Let's begin with a phenylalanine, the lone aromatic residue in a site rich in methionines and loops. It belongs to our target, methionyl-tRNA formyltransferase from Liberibacter africanus, and facing it is a 76-residue minibinder.

Here is the target: MEMAIAEKIAKDETRVDFFQSAENVHNHIRALSPFPGAWLEMMIGSKCERVKLLESQLVDGVGMPGEIIDKNFTIACSHGAVCIMRLQRAGGKALNIEDLILGSSIIVGCIVG

And here is the starting binder: NKKKRKELRKAEKEAKQTYKRFRKAIAALMKIYEEKVESGDKEEAAKVKKLIKRAKKLLRRWYAMMQAEIARLAAQ

The two are predicted to dock like this:
Amino acid sequence: MEMAIAEKIAKDETRVDFFQSAENVHNHIRALSPFPGAWLEMMIGSKCERVKLLESQLVDGVGMPGEIIDKNFTIACSHGAVCIMRLQRAGGKALNIEDLILGSSIIVGCIVG
Amino acid sequence: NKKKRKELRKAEKEAKQTYKRFRKAIAALMKIYEEKVESGDKEEAAKVKKLIKRAKKLLRRWYAMMQAEIARLAAQ
């Protein structure tokens, strides 16, 4: 029980909160990469998947925090945006974003969180 | 004054456009949810429903923040 509760709390703390600056989001992703991994939930194709964000870049962008705002998997923050460069799907290997885009349905206009 | 009012109207328009865009994204998720329910995929339906609830919560949080920011700009 105590270990399960601790694991749940740690997992909730590693979920990405986009209601902060892009710099803070970027640092959160960097600090947790590759273990335990900053994560979010999103639709990929017709399935809702938990995804770890492994690498990101600070970029210009405006939108709702947590909104995917372009085809390069750029996610808006409270101030600025982060472009996700590498990710890991549940049960999968780490992928560069270019490989995901080429091999999967477009991840455009999705809500992440 | 004229420049500030123009800036304020632009911010309001962009906030409304963003709100509408995010509502459409939520509607698309709801459609997927209904498809999963009808096909009997209860596990996936539950995952999509959870994402929808979170998206609605994020939209409400964001919209409240934008309304507060617009009000601050109008008071300057």
């Amino acid at each position: 029980m105590e270990m399960a509760i601790a694991e749940k709390i740690a997992k909730d703390e590693t979920r990405v909160d986009f209601f902060q600056s892009a710099e803070n989001v970027h640092n959160h992703i960097r600090a947790l990469s590759p273990f335990p991994g900053a994560w979010l939930e999103m639709m990929i194709g017709s399935k809702c998947e938990r995804v770890k964000l492994l690498e990101s870049q600070l970029v210009d962008g405006v939108g709702m925090p947590g909104e995917i705002i372009d085809k390069n998997f750029t996610i808006a923050c409270s101030h600025g945006a982060v472009c996700i460069m590498r990710l890991q799907r549940a049960g999968g290997k780490a992928l560069n974003i270019e490989d995901l885009i080429l091999g999967s349905s477009i991840i455009v206009g999705c809500i992440v969180g | 004054n004229k420049k500030k009012r123009k800036e304020l109207r632009k911010a309001e328009k962009e906030a409304k456009q963003t709100y509408k865009r995010f509502r459409k994204a939520i509607a698309a998720l709801m459609k997927i949810y209904e498809e999963k329910v009808e096909s009997g995929d209860k596990e996936e339906a539950a995952k999509v429903k959870k994402l929808i609830k979170r998206a609605k919560k994020l939209l409400r949080r964001w919209y409240a923040m934008m309304q507060a920011e617009i009000a601050r700009l109008a008071a300057q």

All the structures and binding effects I describe are model predictions, and experiments might show something different.

That phenylalanine is the target's Phe19. The binder lays two helices across it and the target's Met43, Met64 and Ile111, with charged residues around the edges. Each mutant carries replacements in the binder and is compared with the template, meaning the best design so far.

When it comes to Val48 to Asn with Leu51 to Ile, predicted binding gets worse. Both original side chains, on the second helix, rest on the target's Met43, and Leu51 also reaches its Met42 and Cys48. The mutant has no reliable pose. A polar amide may suit this greasy patch poorly, though isoleucine could share the blame.

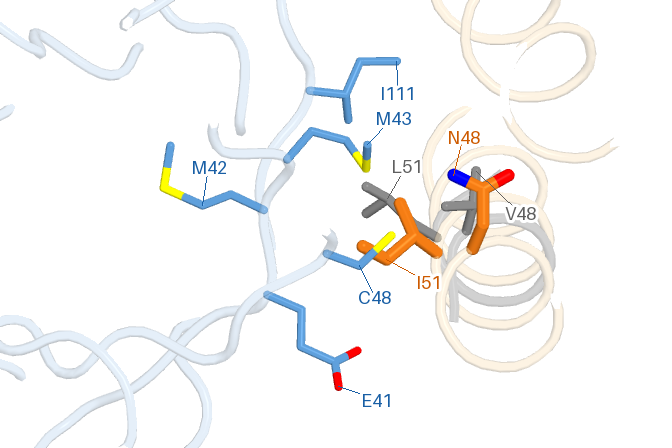
Val48 to Asn and Leu51 to Ile near the target's Met42, Met43 and Cys48, with old side chains gray, new ones orange and target residues blue. These views use one predicted model apiece and draw its polar contacts as dashes; the description keeps to bonds found in a majority of the models.

Taken as a pair, Phe22 to Leu and Glu44 to Ile appear to disfavor predicted binding strongly. Phe22, on the first helix, touches the target's Met64, Glu67 and Ile111, while Glu44, on the second, hydrogen-bonds to the backbone of the target's Cys48. The new placement is uncertain, but leucine offers less surface, and isoleucine's side chain cannot make that bond.

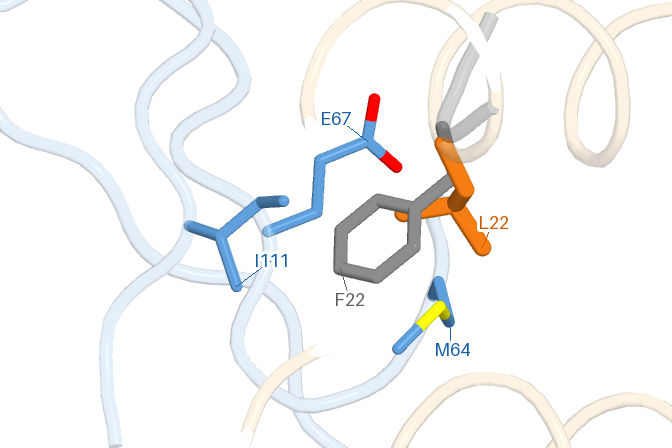
Phe22 to Leu, overlaid on the earlier pose, with the target's Met64, Glu67 and Ile111.

After Val48 to Tyr, the binder is expected to hold on far more loosely than the template does. Valine sits against the target's Met43, and with tyrosine no convincing pose emerges. I infer that this spot prefers something small and nonpolar.

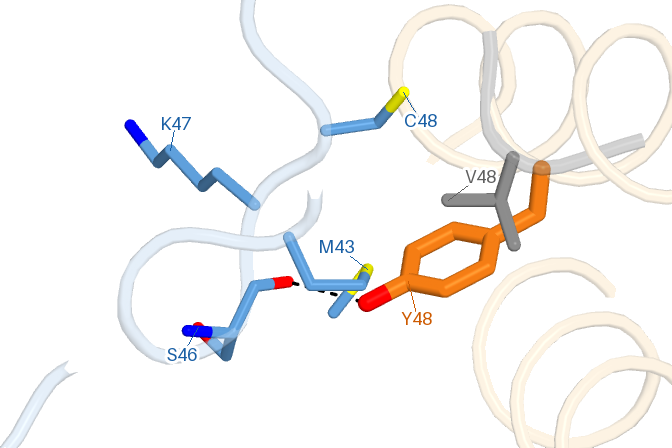
Val48 to Tyr beside the target's Met43, Ser46, Lys47 and Cys48.

Next, Arg21 to Leu with Leu59 to Val. The predicted verdict: a large loss. Arg21, on the first helix, forms a salt bridge with the target's Glu67, and Leu59, on the second, leans on its Met64. Leucine cannot pair with a carboxylate, but with the pose in doubt I can't separate the two effects.

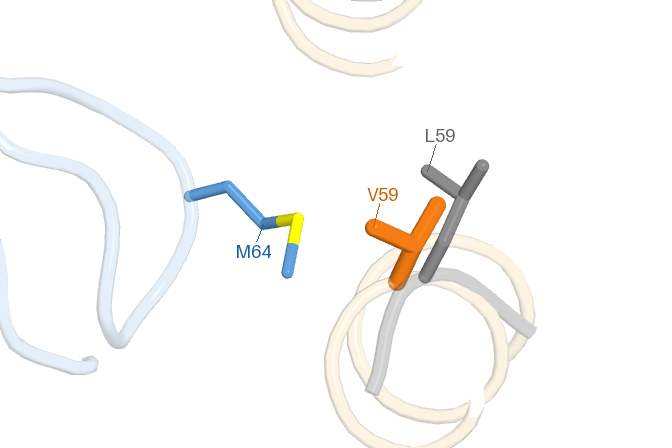
Leu59 to Val, overlaid on the earlier pose, with the target's Met64.

For the mutant with Phe22 to Tyr and Leu29 to Phe, the modelled interface binds worse. Both add bulk to the first helix, where Phe22 meets the target's Met64 and Ile111 and Leu29 meets its Met43. Crowding or a buried hydroxyl might be responsible, though there is no trustworthy pose to check.

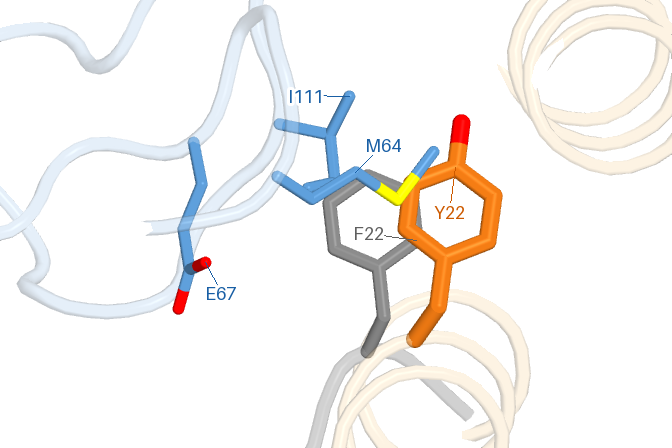
Phe22 to Tyr among the target's Met64, Glu67 and Ile111.

Now, with Arg21 to Tyr and Arg61 to Ile, computed binding gets worse. Arg61, on the second helix, pairs with the target's Asp17 and lies against its Phe19. This mutant gives up the charges for both that bridge and the one to the target's Glu67, and its placement is unresolved.

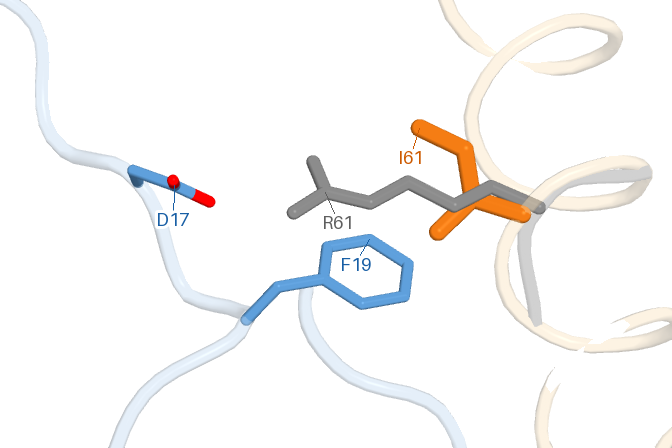
Arg61 to Ile, overlaid on the earlier pose, with the target's Asp17 and Phe19.

Taken together, Lys16 to Arg and Glu44 to Thr look strongly unfavorable for predicted binding. Lys16 has no lasting contact, so suspicion falls on Glu44, which sits by the target's Lys47 and Cys48. Losing its negative charge may matter, but neither replacement is isolated and the pose is unreliable.

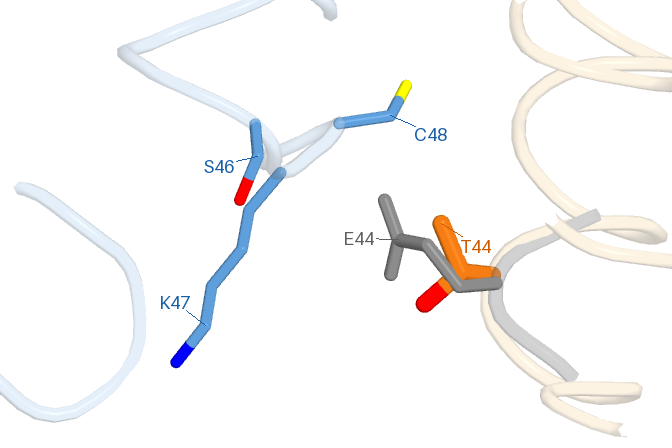
Glu44 to Thr near the target's Ser46, Lys47 and Cys48.

After Arg61 to Val, the modelled grip is looser than the template's. Valine has neither arginine's charge for the target's Asp17 nor its reach toward Phe19. Without a dependable pose, however, I can't say whether either difference causes the decline.

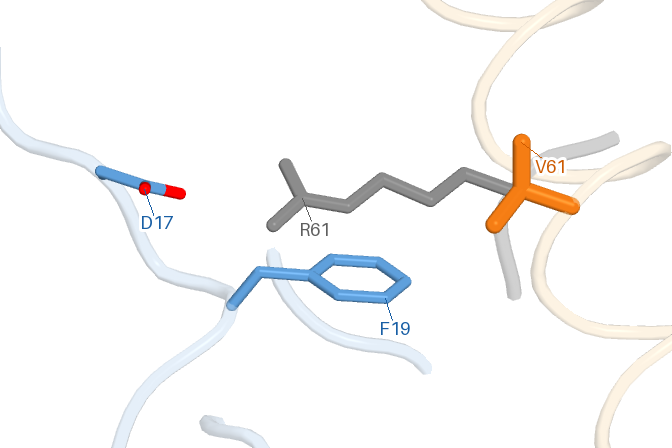
Arg61 to Val beside the target's Asp17 and Phe19.

Consider Ala55 to Met with Leu58 to Phe. The computed verdict: a loss. On the second helix, Ala55 sits against the target's Ile111 and Leu58 against its Phe19. Enlarging both may overfill the space, although the model cannot place the mutant with confidence.

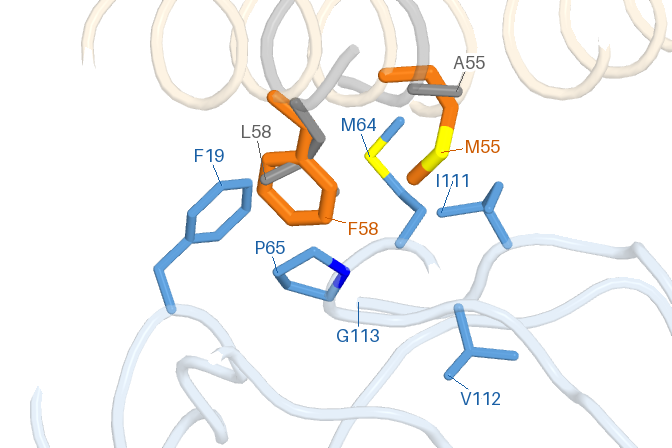
Ala55 to Met and Leu58 to Phe near the target's Phe19, Met64 and Ile111.

For the mutant combining Arg21 to Lys and Arg61 to Phe, the interface is predicted to bind worse. Lysine keeps a positive charge for the target's Glu67, and phenylalanine could in principle stack on its Phe19. Yet no clear pose results, and the old contacts don't tell us which replacement costs more.

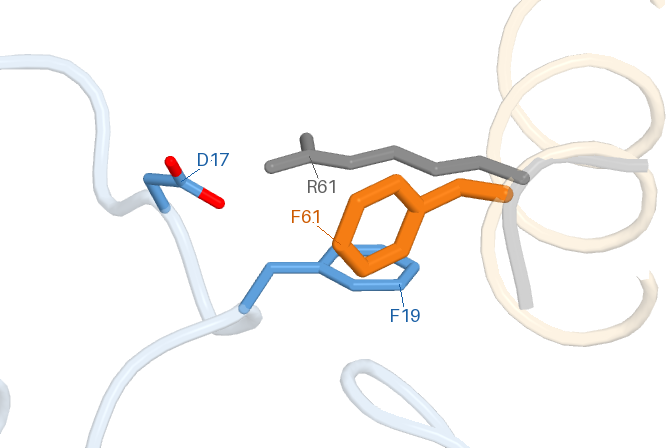
Arg61 to Phe, overlaid on the earlier pose, with the target's Asp17 and Phe19.

When it comes to Lys36 to Tyr with Glu44 to Asp, predicted binding stays about where it was. Tyr36, on the first helix, keeps lysine's hydrogen bond to the backbone of the target's Ser46 and bonds further with that serine. Asp44 trades the bond to the target's Cys48 for a salt bridge with its Lys47, while the binder's Phe22 leaves the target's Glu67. These exchanges seem to balance, and the template stays.

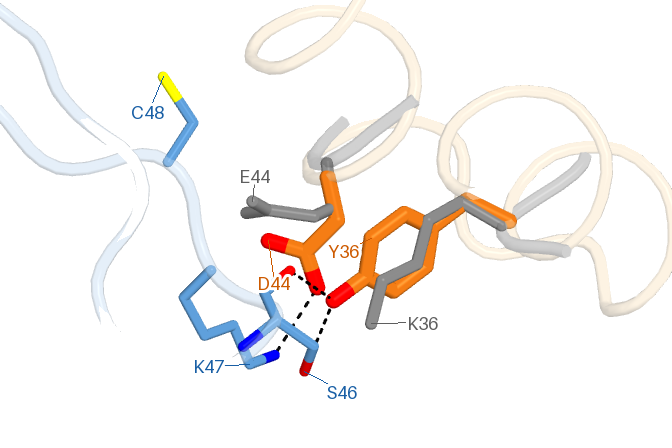
Lys36 to Tyr and Glu44 to Asp with the target's Ser46, Lys47 and Cys48.

Taken jointly, Leu58 to Phe and Arg61 to Phe appear neutral for modelled binding. The binder adopts a different pose, in which Phe58 touches the target's Met64, Pro65 and Ser78 as well as Phe19, and Phe61 finds no stable partner. New packing may offset the lost arginine contacts. We keep the template.

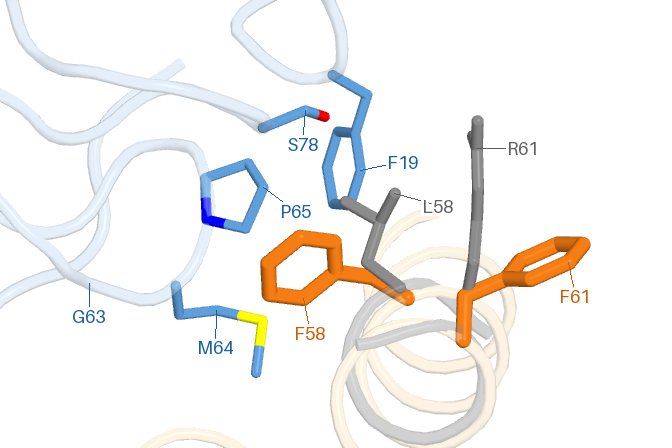
Leu58 to Phe and Arg61 to Phe, with the old binder overlaid on the new pose, near the target's Phe19, Met64, Pro65 and Ser78.

After Leu58 to Met, the binder is predicted to hold on far more tightly than the template does. Leucine touches only the target's Phe19, whereas methionine also reaches its Ile111. Elsewhere, the binder's Thr18 picks up the target's Met64, and Phe22 lets go of Glu67. A flexible, unbranched side chain probably fits between these hydrophobic residues better than leucine or a rigid ring. This becomes the template.

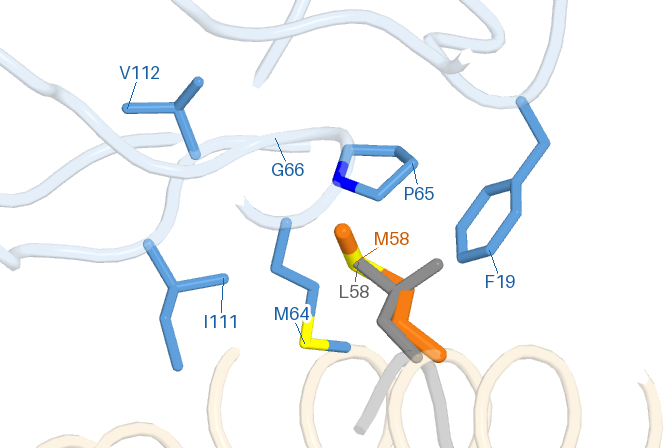
Leu58 to Met among the target's Phe19, Met64, Ile111 and Val112.

Now Arg54 to Leu. The predicted verdict: neutral. Arg54, on the second helix, touches the target's Gly113 and Arg15, placing like charges close together. Leucine keeps only Gly113, and the binder's Thr18 slips off the target's Met64. Relief from repulsion may be cancelled by lost packing, so arginine stays.

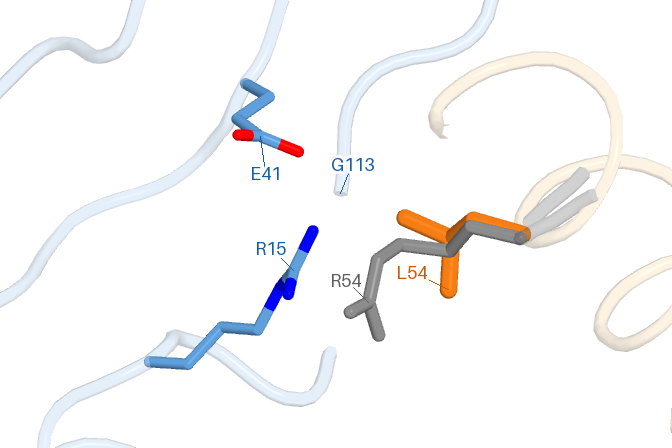
Arg54 to Leu near the target's Arg15, Glu41 and Gly113.

For the mutant with Leu51 to Phe and Lys53 to Gln, the computed interface binds better. Phe51 retains the target's Met42, Met43 and Cys48 and adds its Glu41, while position 53 makes no lasting contact either way. The binder's Phe22 and Ile32 gain contacts, Thr18 and Ala25 lose theirs, and Lys36 gives up a backbone hydrogen bond. Broader coverage of the target's strands is a plausible reason, though the ring isn't tested alone. Both replacements join the template.

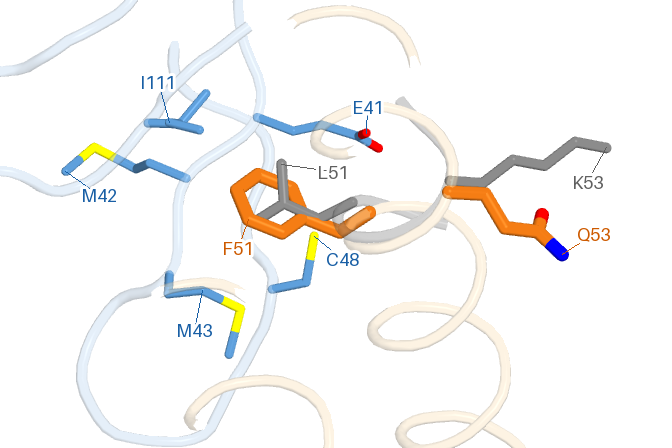
Leu51 to Phe and Lys53 to Gln, with the target's Glu41, Met42, Met43 and Cys48.

When it comes to Arg61 to Gln, expected binding hardly moves. Glutamine still lies against the target's Phe19 but loses the salt bridge to Asp17. That bridge seems dispensable in this template, which cautions against blaming it for the earlier losses. We retain arginine.

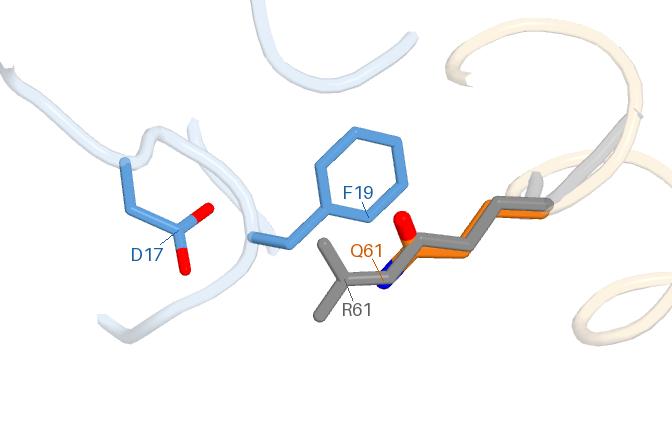
Arg61 to Gln beside the target's Asp17 and Phe19.

Taken as a pair, Leu59 to Gly and Arg61 to Gly appear to leave predicted binding about the same. Gly59 only grazes the target's Met64, and Gly61 loses both Asp17 and Phe19. The binder's Thr18 regains the target's Met64, while Phe22 leaves Glu67. The contacts don't really explain such tolerance, especially as glycine tends to destabilize helices. The template stands.

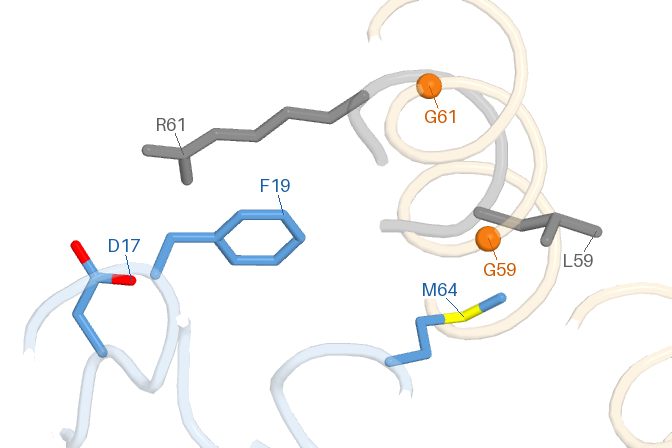
Leu59 to Gly and Arg61 to Gly near the target's Asp17, Phe19 and Met64.

After Arg21 to Asn and Trp62 to Thr, the modelled hold is looser than the template's. Asn21 loses the bridge to the target's Glu67. Trp62, on the second helix, spans the target's Phe19, Met64 and Pro65, whereas threonine reaches only Met64. The binder's Phe22 and Leu59 also lose contacts. Both the missing charge and the missing ring could contribute.

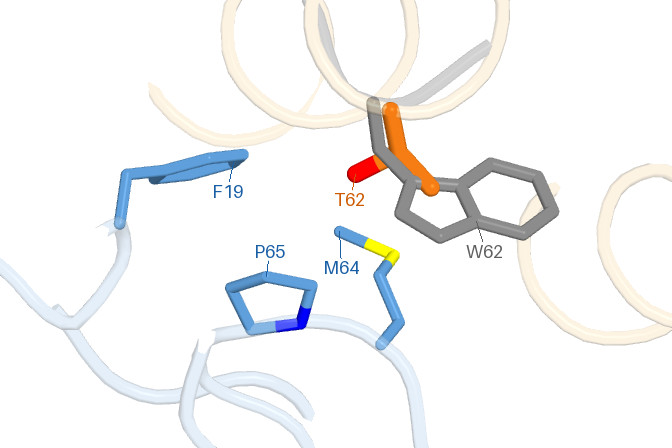
Trp62 to Thr with the target's Phe19, Met64 and Pro65.

Consider Ala25 to Ile with Leu59 to Phe. The predicted verdict: a gain. Ala25, on the first helix, has no persistent contact in this template, but isoleucine reaches the target's Gly109 and Cys110. Phe59 rests on the target's Met64, as leucine did. The binder's Thr18, Leu29 and Val48 gain packing, while Phe22 leaves the target's Met64 and Glu67. Filling a gap beside the loop may help, but the credit belongs to the pair, and both are carried forward.

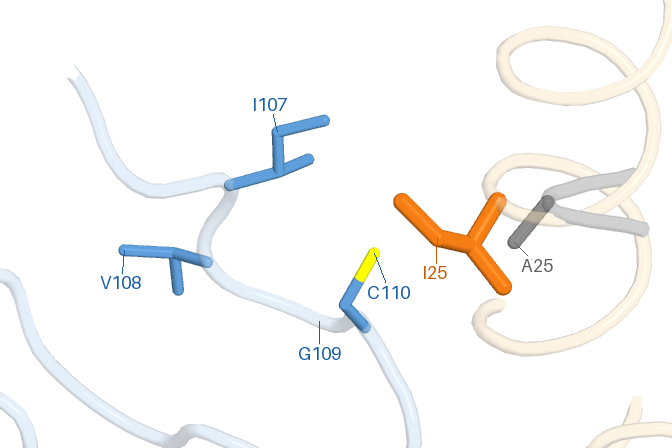
Ala25 to Ile beside the target's Ile107, Val108, Gly109 and Cys110.

That gives us the best design overall: NKKKRKELRKAEKEAKQTYKRFRKIIAALMKIYEEKVESGDKEEAAKVKKFIQRAKKMFRRWYAMMQAEIARLAAQ

It carries Ile25, Phe51, Gln53, Met58 and Phe59. Its modelled interface is confident, and it is predicted to bind far better than the starting design.

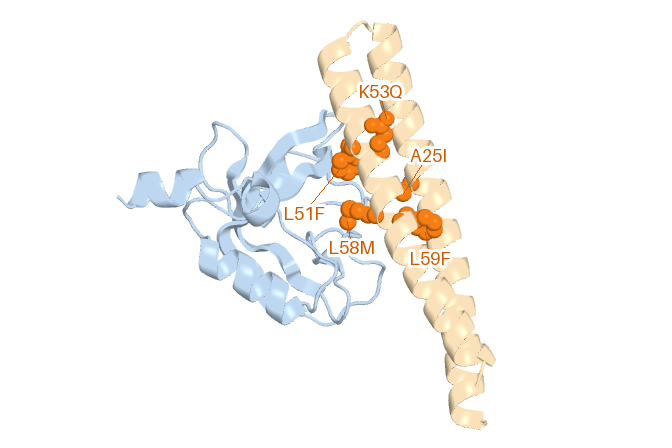
The final complex, with the target pale blue, the binder pale orange and side chains that differ from the start as orange spheres.

So what does this target want? The predictions favor well-fitted hydrophobic packing. The clearest case is a flexible methionine at binder position 58, between the target's Phe19 and Ile111. With less certainty, since the replacements come in pairs, they favor an aromatic ring at 51 over the target's strands, isoleucine at 25 against its Gly109 and Cys110, and keeping Phe22 and Trp62. Position 59 accommodates phenylalanine beside the target's Met64, while 48 seems to need a small nonpolar residue against its Met43.

At the edges, the predictions favor arginine at binder position 21, facing the target's Glu67, and an acidic residue at 44, near its Lys47, although neither is tested alone. Positions 36 and 54 allow some variation, as does 61 in the later template. What they suggest avoiding is a bulky or polar residue at 48, valine at 61, enlarging 55 and 58 together, and trading Arg21 or Glu44 for an uncharged side chain.